# Nanobody swaps against a bacterial 4Fe-4S binding protein

Target, a bacterial 4Fe-4S binding protein (possibly one domain of it): MTYLFGGDQPVTTTKPLDFGITEVLAYRCTGCAICVQSCPNDVIRMKGGKASIRYPEDCAACFLCVEDCPREAISIGLRPV

Starting nanobody, numbered sequentially along the chain: QVQLQESGGGLVQPGGSLRLSCAASGSISDALYAGWYRQPPGKQREWVATIRSNGKIYYADSVKGRFAISRDNAKNTVYLQMNDLKPEDTAVYYCNAGWPYYVSWGQGTQVTVSS

Predicted starting complex, target first:
């Protein structure tokens, strides 16, 4: 089986979606790490005791982090080129 | 790991309809989410729709009211019903689903909307 992303150059050049995680509002974030632990695409890391967007290009717009954050600290939206 | 395969693409006139299927080789009911994405010719890949395991559904503004995502756990298949199709909907359509610790992408199916 040939995977679209398995060694194919279009994957590496077009990987970022037009929509995905845009911001973690630090003043709302308590550092609970729920979003880090639950993201299937491993987009978010802890930095300085708060959630930080590390690999936004891997986001699949699944809305897990947005819905699961108990402080509503995470924004999702259009990500222009 | 679960593999995904899209089908149902083709050539359709503006205003027409198509139903895309994303068949999974294993249980889709354990997935945290499933989604549809598209890549128009020469453009960035676009998010189209997401269905969460809890049943919540999200759509891109450009397709809202025209497209419907659904899931059939018994058939291990995710669907995208596309109505009122427009030339700007022309793209390769991909499905994706995520489980704890991995994700899977399909190979894509071509949809062409042209008079």
């Amino acid at each position: 089986m040939t995977y679209l992303f398995g060694g194919d150059q279009p994957v590496t050049t077009t990987k970022p979606l037009d929509f995905g995680i845009t911001e973690v509002l630090a003043y709302r974030c308590t550092g609970c790490a729920i979003c880090v632990q639950s993201c299937p695409n491993d987009v978010i890391r802890m930095k300085g005791g708060k959630a930080s967007i590390r690999y936004p290009e891997d986001c699949a717009a699944c809305f897990l982090c947005v819905e699961d954050c108990p402080r509503e600290a995470i924004s999702i939206g259009l990500r222009p080129v | 790991q679960v593999q995904l395969q899209e089908s149902g693409g083709g050539l359709v006139q503006p205003g027409g309809s198509l139903r895309l299927s994303c068949a999974a080789s294993g249980s889709i009911s354990d997935a945290l989410y499933a989604g549809w994405y598209r890549q128009p010719p020469g453009k960035q890949r676009e998010w189209v729709a997401t269905i969460r395991s809890n049943g919540k559904i999200y759509y891109a503004d450009s397709v809202k009211g025209r497209f419907a995502i659904s899931r059939d756990n018994a058939k291990n298949t995710v669907y995208l019903q596309m109505n009122d199709l427009k030339p700007e909907d022309t793209a390769v359509y991909y499905c994706n689903a995520g489980w704890p610790y991995y994700v899977s992408w399909g190979q894509g199916t071509q949809v062409t909307v042209s008079s």

All structures and binding outcomes here are computed predictions, with no measured affinities behind them.

## N96->F

The binder's N96, in CDR3, only grazes target A60. With phenylalanine there, predicted affinity decreases sharply, and the starting design remains the baseline. The candidate has no reliable binding pose, perhaps because the ring needs more room than this spot offers.

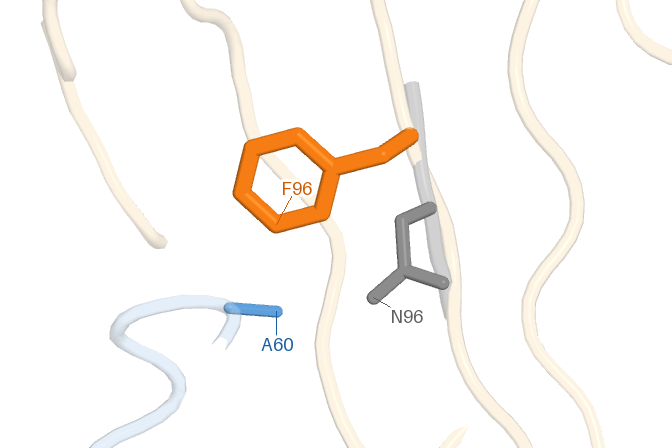
N96->F near target A60, with the old side chain gray, the new one orange and the target blue. Here and below, any dashes link polar atoms that lie close in one sampled model; a bond that most other predictions lack is treated as absent in the text.

## Y58->F

Y58, in CDR2, rests against target F63 and E67 and hydrogen-bonds to E67. Removing its hydroxyl leaves the score about level, so the baseline stays. F58 keeps both packing contacts, suggesting the hydrogen bond is dispensable. The binder's R52 moves its salt bridge from target E67 to D68, and its K56 stops packing against E67.

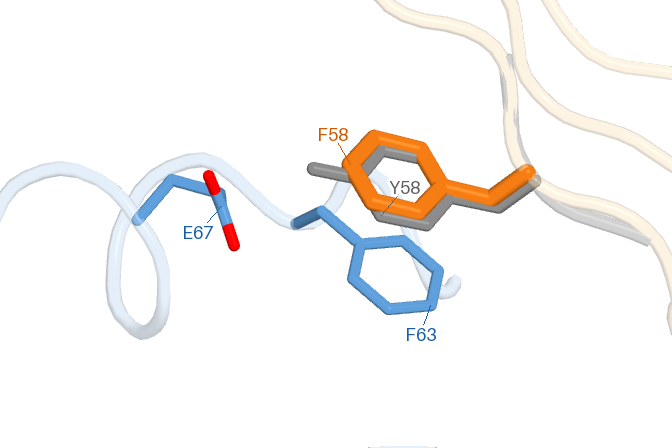
Y58->F with target F63 and E67.

## N54->H

N54, also in CDR2, just reaches target E67. Predicted affinity increases with histidine, and this candidate becomes the baseline. H54 hydrogen-bonds to E67 and the binder's R52 now packs against it, while K56 loses its packing and salt bridge there. Histidine's longer reach probably puts a donor within range of the carboxylate.

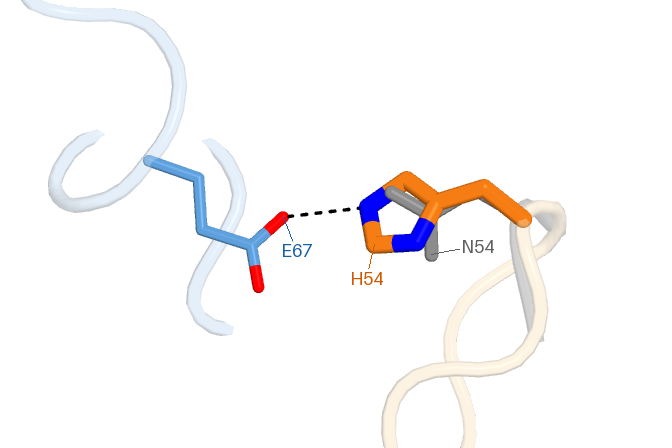
N54->H beside target E67.

## V103->P

V103, in CDR3, lies against target P40. The proline candidate is inferior by the score and is dropped. The pose shifts, and P103 meets target N41 instead. Proline restricts the backbone, which might contribute, but the contacts alone do not establish a cause.

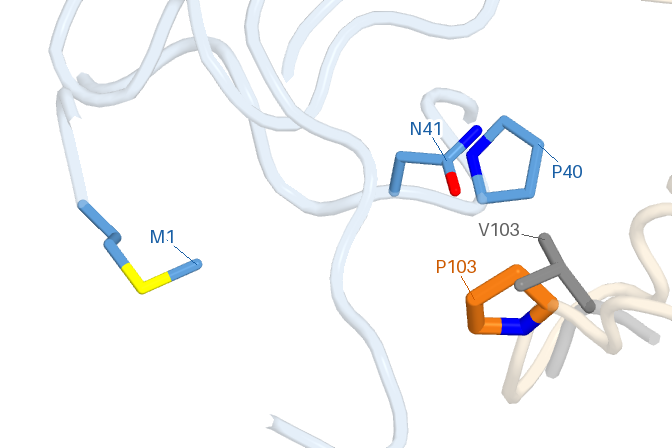
V103->P with target M1, P40 and N41.

## V103->G

This swap removes the side chain with which V103 touches target P40. Predicted affinity is essentially unchanged, and valine stays. G103 only brushes target P40 and N41, so valine's packing seems to contribute little.

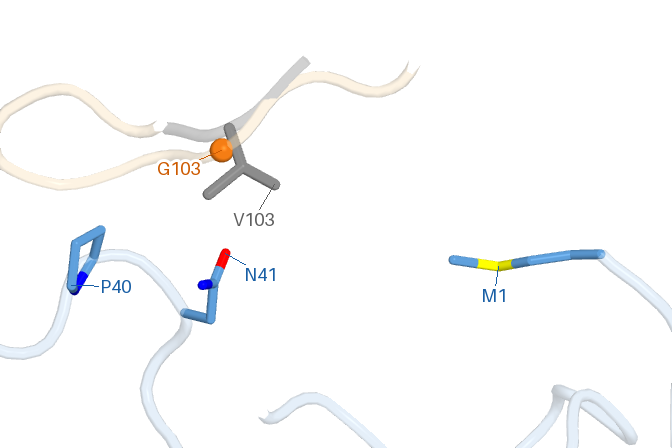
V103->G with target M1, P40 and N41.

## Y33->F

Y33, in CDR1, sits against target P40, A60 and C62 and hydrogen-bonds to N41. Without the hydroxyl, predicted affinity decreases, and the swap is discarded. In a shifted pose, F33 keeps P40 and C62 and gains target L64 but loses A60 and N41, while the binder's T50 picks up target F63. Unlike the hydroxyl of Y58, this one appears to help position the binder.

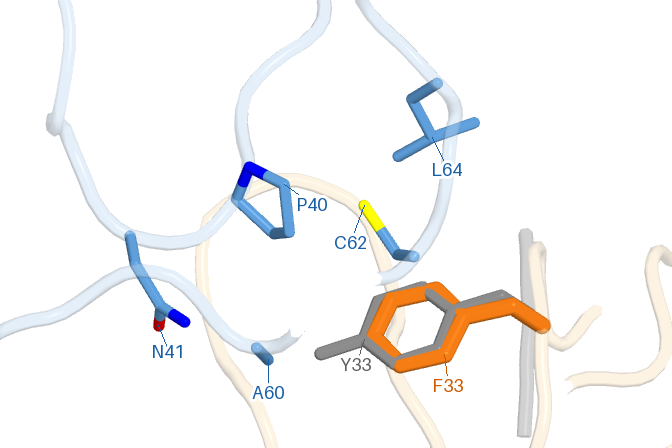
Y33->F among target P40, N41, A60, C62 and L64.

## R52->T

R52, in CDR2, lies along target L64 and E67 and forms a salt bridge with E67. Threonine is far inferior by the score, so arginine stays. T52 still touches both residues and hydrogen-bonds to E67. A short, neutral side chain apparently cannot replace a long, positive one beside this acid.

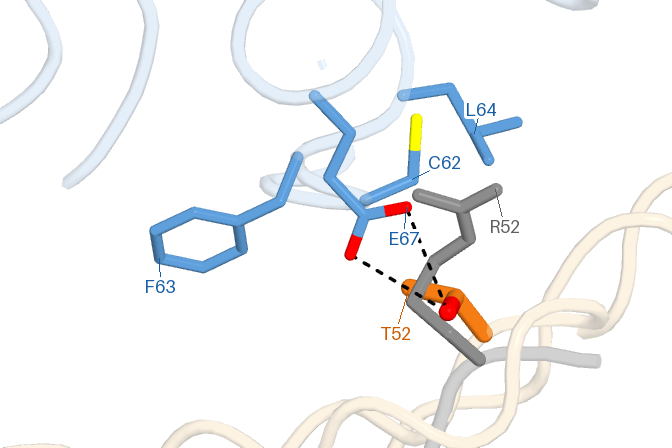
R52->T with target C62, F63, L64 and E67.

## G98->H

G98, in CDR3, makes only glancing contact with target P40. Histidine brings a large decrease in predicted affinity and is rejected. No dependable pose emerges. The ring may crowd the target, or the loop may need a backbone shape that glycine allows.

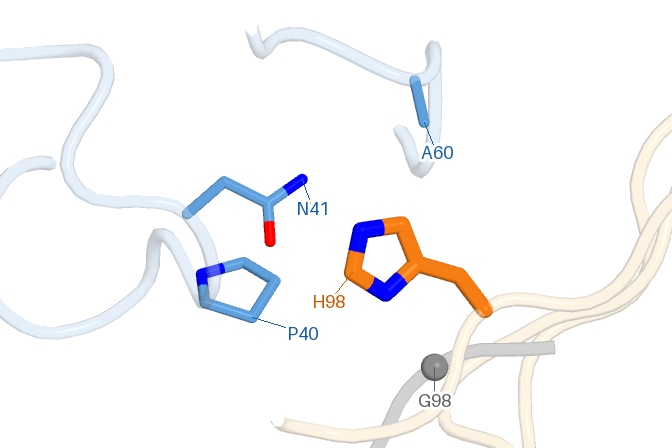
G98->H near target P40, N41 and A60.

## H54->E

The baseline's H54 hydrogen-bonds to target E67. Predicted affinity decreases with glutamate, so histidine is retained. E54 has no lasting target contact, and the pose moves. The binder's R52 loses its packing and salt bridge with E67, and Y58 its packing there, although K56 regains a salt bridge. Repulsion between the two carboxylates is the likely cause.

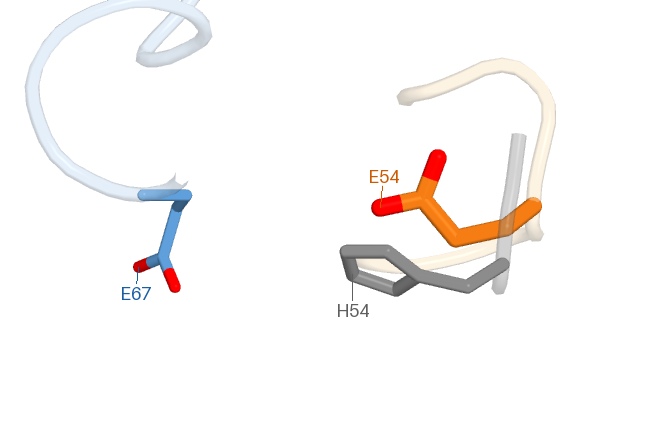
H54->E beside target E67.

## T50->K

T50, in CDR2, hydrogen-bonds to the backbone of target A61 and nestles against C62. By the score, lysine is far inferior, and the baseline holds. The complex cannot be modelled with confidence. A long, charged side chain probably fits poorly where a small hydroxyl meets the target's backbone.

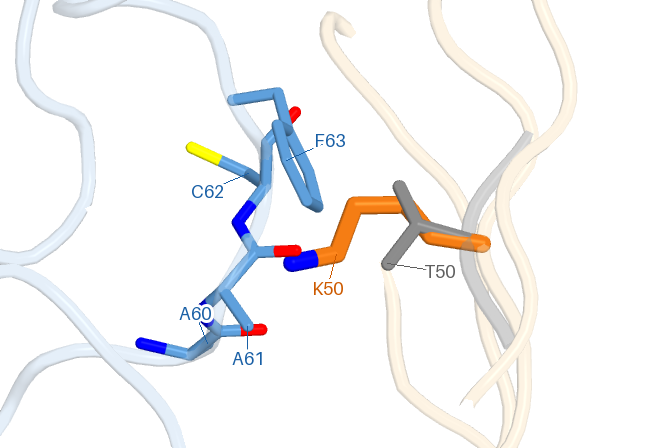
T50->K laid onto the earlier design's pose, with target A60, A61, C62 and F63.

## T50->F

Phenylalanine now replaces the threonine that contacts target A61 and C62. Predicted affinity decreases steeply, and T50 stays. Again there is no trustworthy pose. This side chain is neutral, so charge cannot explain both results; bulk or the loss of threonine's hydrogen bond could.

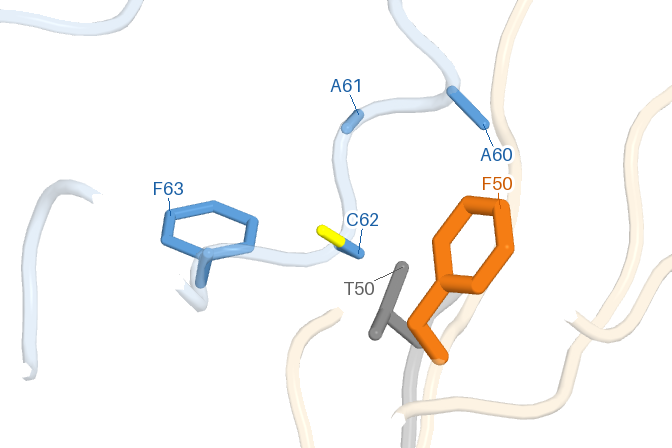
T50->F laid onto the earlier design's pose, with target A60, A61, C62 and F63.

## H54->Y

Tyrosine takes the place of H54, the binder's hydrogen-bond partner for target E67. The candidate is roughly tied by the score, and histidine remains. Y54 also hydrogen-bonds to E67. The position seems to favor a donor that can reach the carboxylate, which either ring supplies.

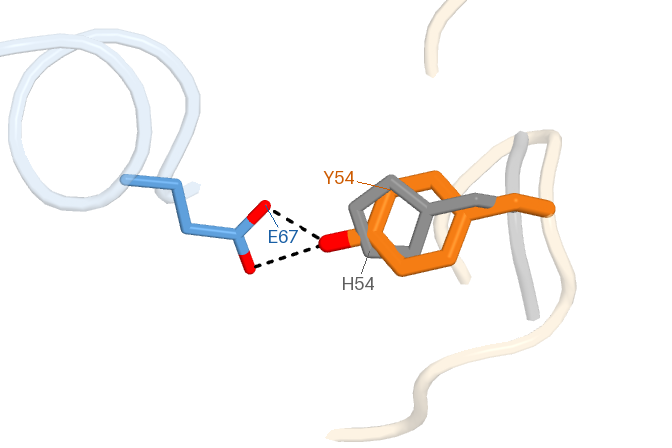
H54->Y beside target E67.

## N96->G

N96 has only its marginal contact with target A60. The glycine candidate is superior by the score and becomes the baseline, carrying H54 with it. G96 makes no persistent target contact, but the binder's framework residue W105 now packs against A60. Removing the side chain plausibly lets the tryptophan settle in, which also fits the poor result with bulky phenylalanine.

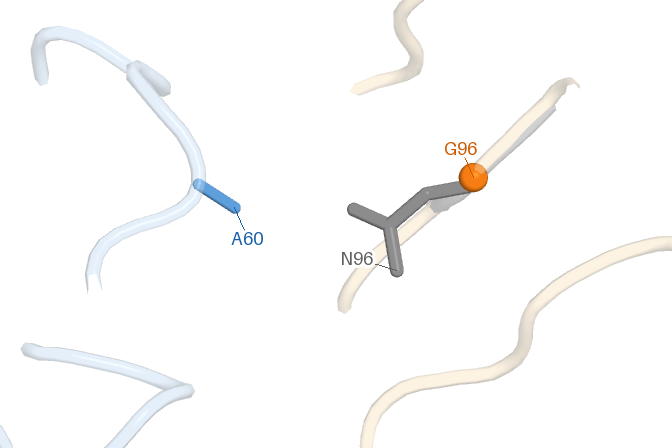
N96->G near target A60.

## Y58->H

Y58 still packs against target F63 and E67 and hydrogen-bonds to E67. With histidine, predicted affinity holds about steady, and tyrosine stays. H58 keeps the F63 contact and the hydrogen bond. The binder's H54 loses its bond to E67, while K56 regains packing and a salt bridge there and R52 adds a salt bridge to target D68. These exchanges may roughly cancel.

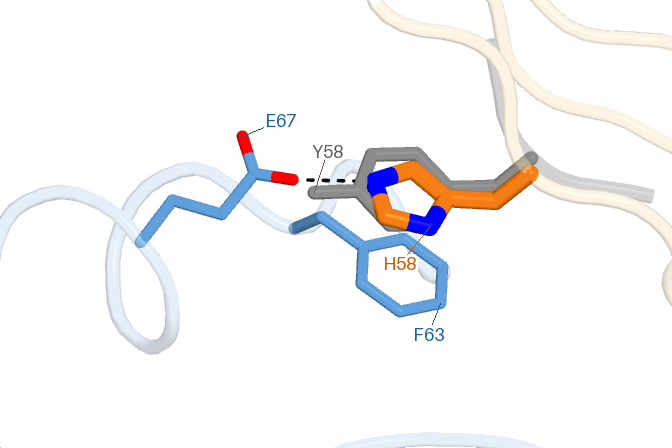
Y58->H with target F63 and E67.

## Y58->I

This swap puts a branched aliphatic side chain where Y58 meets target F63 and E67. Predicted affinity decreases greatly, so the baseline stands. I58 touches only F63, although the binder's K56 recovers its packing and salt bridge with E67. Since phenylalanine and histidine are both tolerated, a flat aromatic ring is probably what matters.

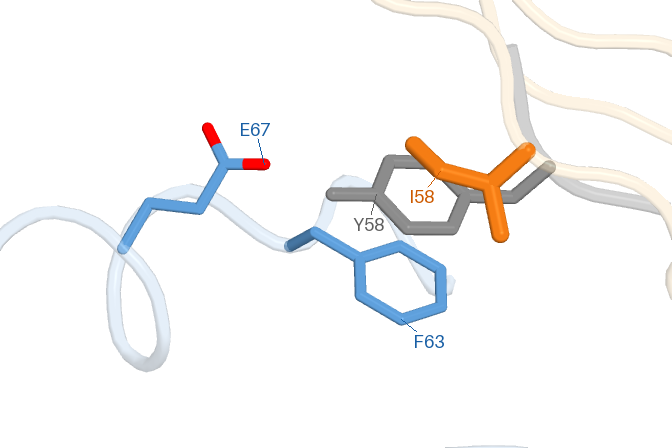
Y58->I with target F63 and E67.

## T50->D

Aspartate replaces T50 at its contact with target C62 and the backbone of A61. The candidate is far inferior by the score and is set aside. Its pose is unresolved, even though aspartate is close to threonine in size. All three replacements lack threonine's hydroxyl, so the site likely needs a compact, neutral hydrogen-bonding group.

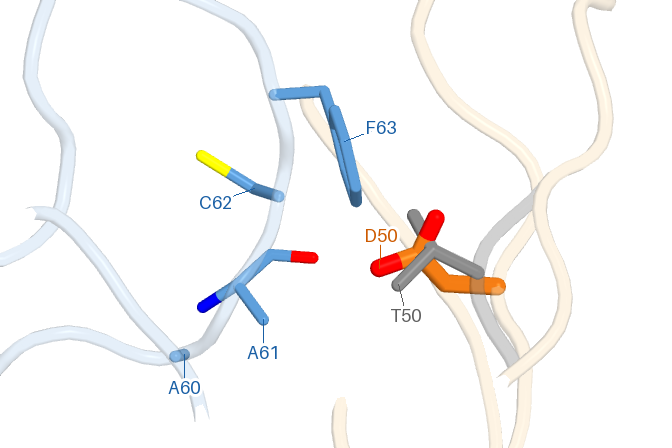
T50->D laid onto the earlier design's pose, with target A60, A61, C62 and F63.

## V103->P

V103, still against target P40, is swapped for proline again, now in the baseline containing G96. This time predicted affinity hardly moves, and valine is kept. P103 again contacts target N41 in place of P40, so that exchange cannot by itself explain the earlier decrease. The effect may depend on the surrounding sequence, or reflect variation between predictions.

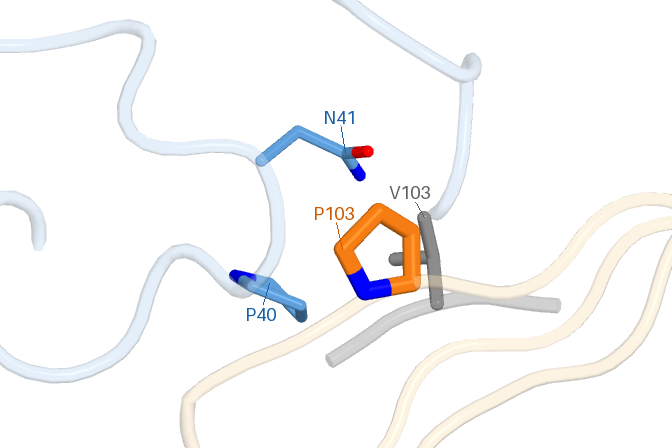
V103->P with target P40 and N41.

## V103->I

Isoleucine adds one carbon to the binder side chain resting on target P40. Predicted affinity decreases, and the baseline is unchanged. I103 touches both P40 and N41 of the target, so extra contact is no guarantee of a gain. Mild crowding is possible, but the contacts leave the result unexplained.

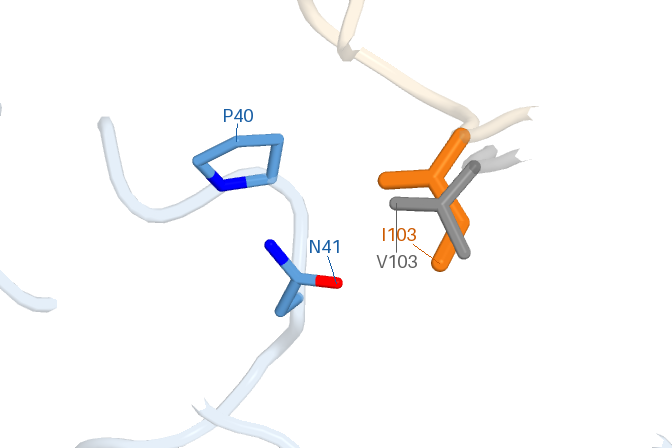
V103->I with target P40 and N41.

## The resulting design

The best design carries N54->H/N96->G: QVQLQESGGGLVQPGGSLRLSCAASGSISDALYAGWYRQPPGKQREWVATIRSHGKIYYADSVKGRFAISRDNAKNTVYLQMNDLKPEDTAVYYCGAGWPYYVSWGQGTQVTVSS

Its predicted affinity is far higher than the starting design's, and its interface is modelled with confidence.

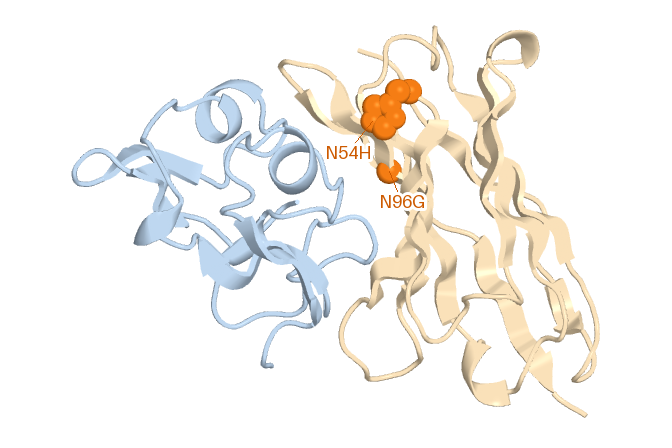
The whole final complex, with the target pale blue, the binder pale orange and the side chains that differ from the start as orange spheres.

## What this target wants from a binder

Around the target's helical L64 and E67, the predictions favor a long, positive side chain at binder position 52 and a hydrogen-bond donor such as histidine or tyrosine at 54. They also favor an aromatic ring at 58, against target F63.

At the target's loops, they favor the binder's Y33 with its hydroxyl bonded to N41, and T50 against A61 and C62. Glycine does best among the residues tried at binder positions 96 and 98. Position 103 seems to contribute little, and nothing tried there improves on valine.

The framework supplies much of the remaining modelled interface. Binder Y37, Q44, R45 and W47 hydrogen-bond to the target's backbone at A60 and along P16 to D18, and W47 also packs against target F19, A61 and F63. Binder W105 covers target A60, and Y94 touches V11. These positions are untested, as is binder E46, which sits near the like charge of target D18.

The predictions argue against bulk at binder positions 50, 96 and 98, charge at 50, an acid at 54, a short neutral residue at 52, loss of the hydroxyl at 33, and isoleucine at 58 or 103.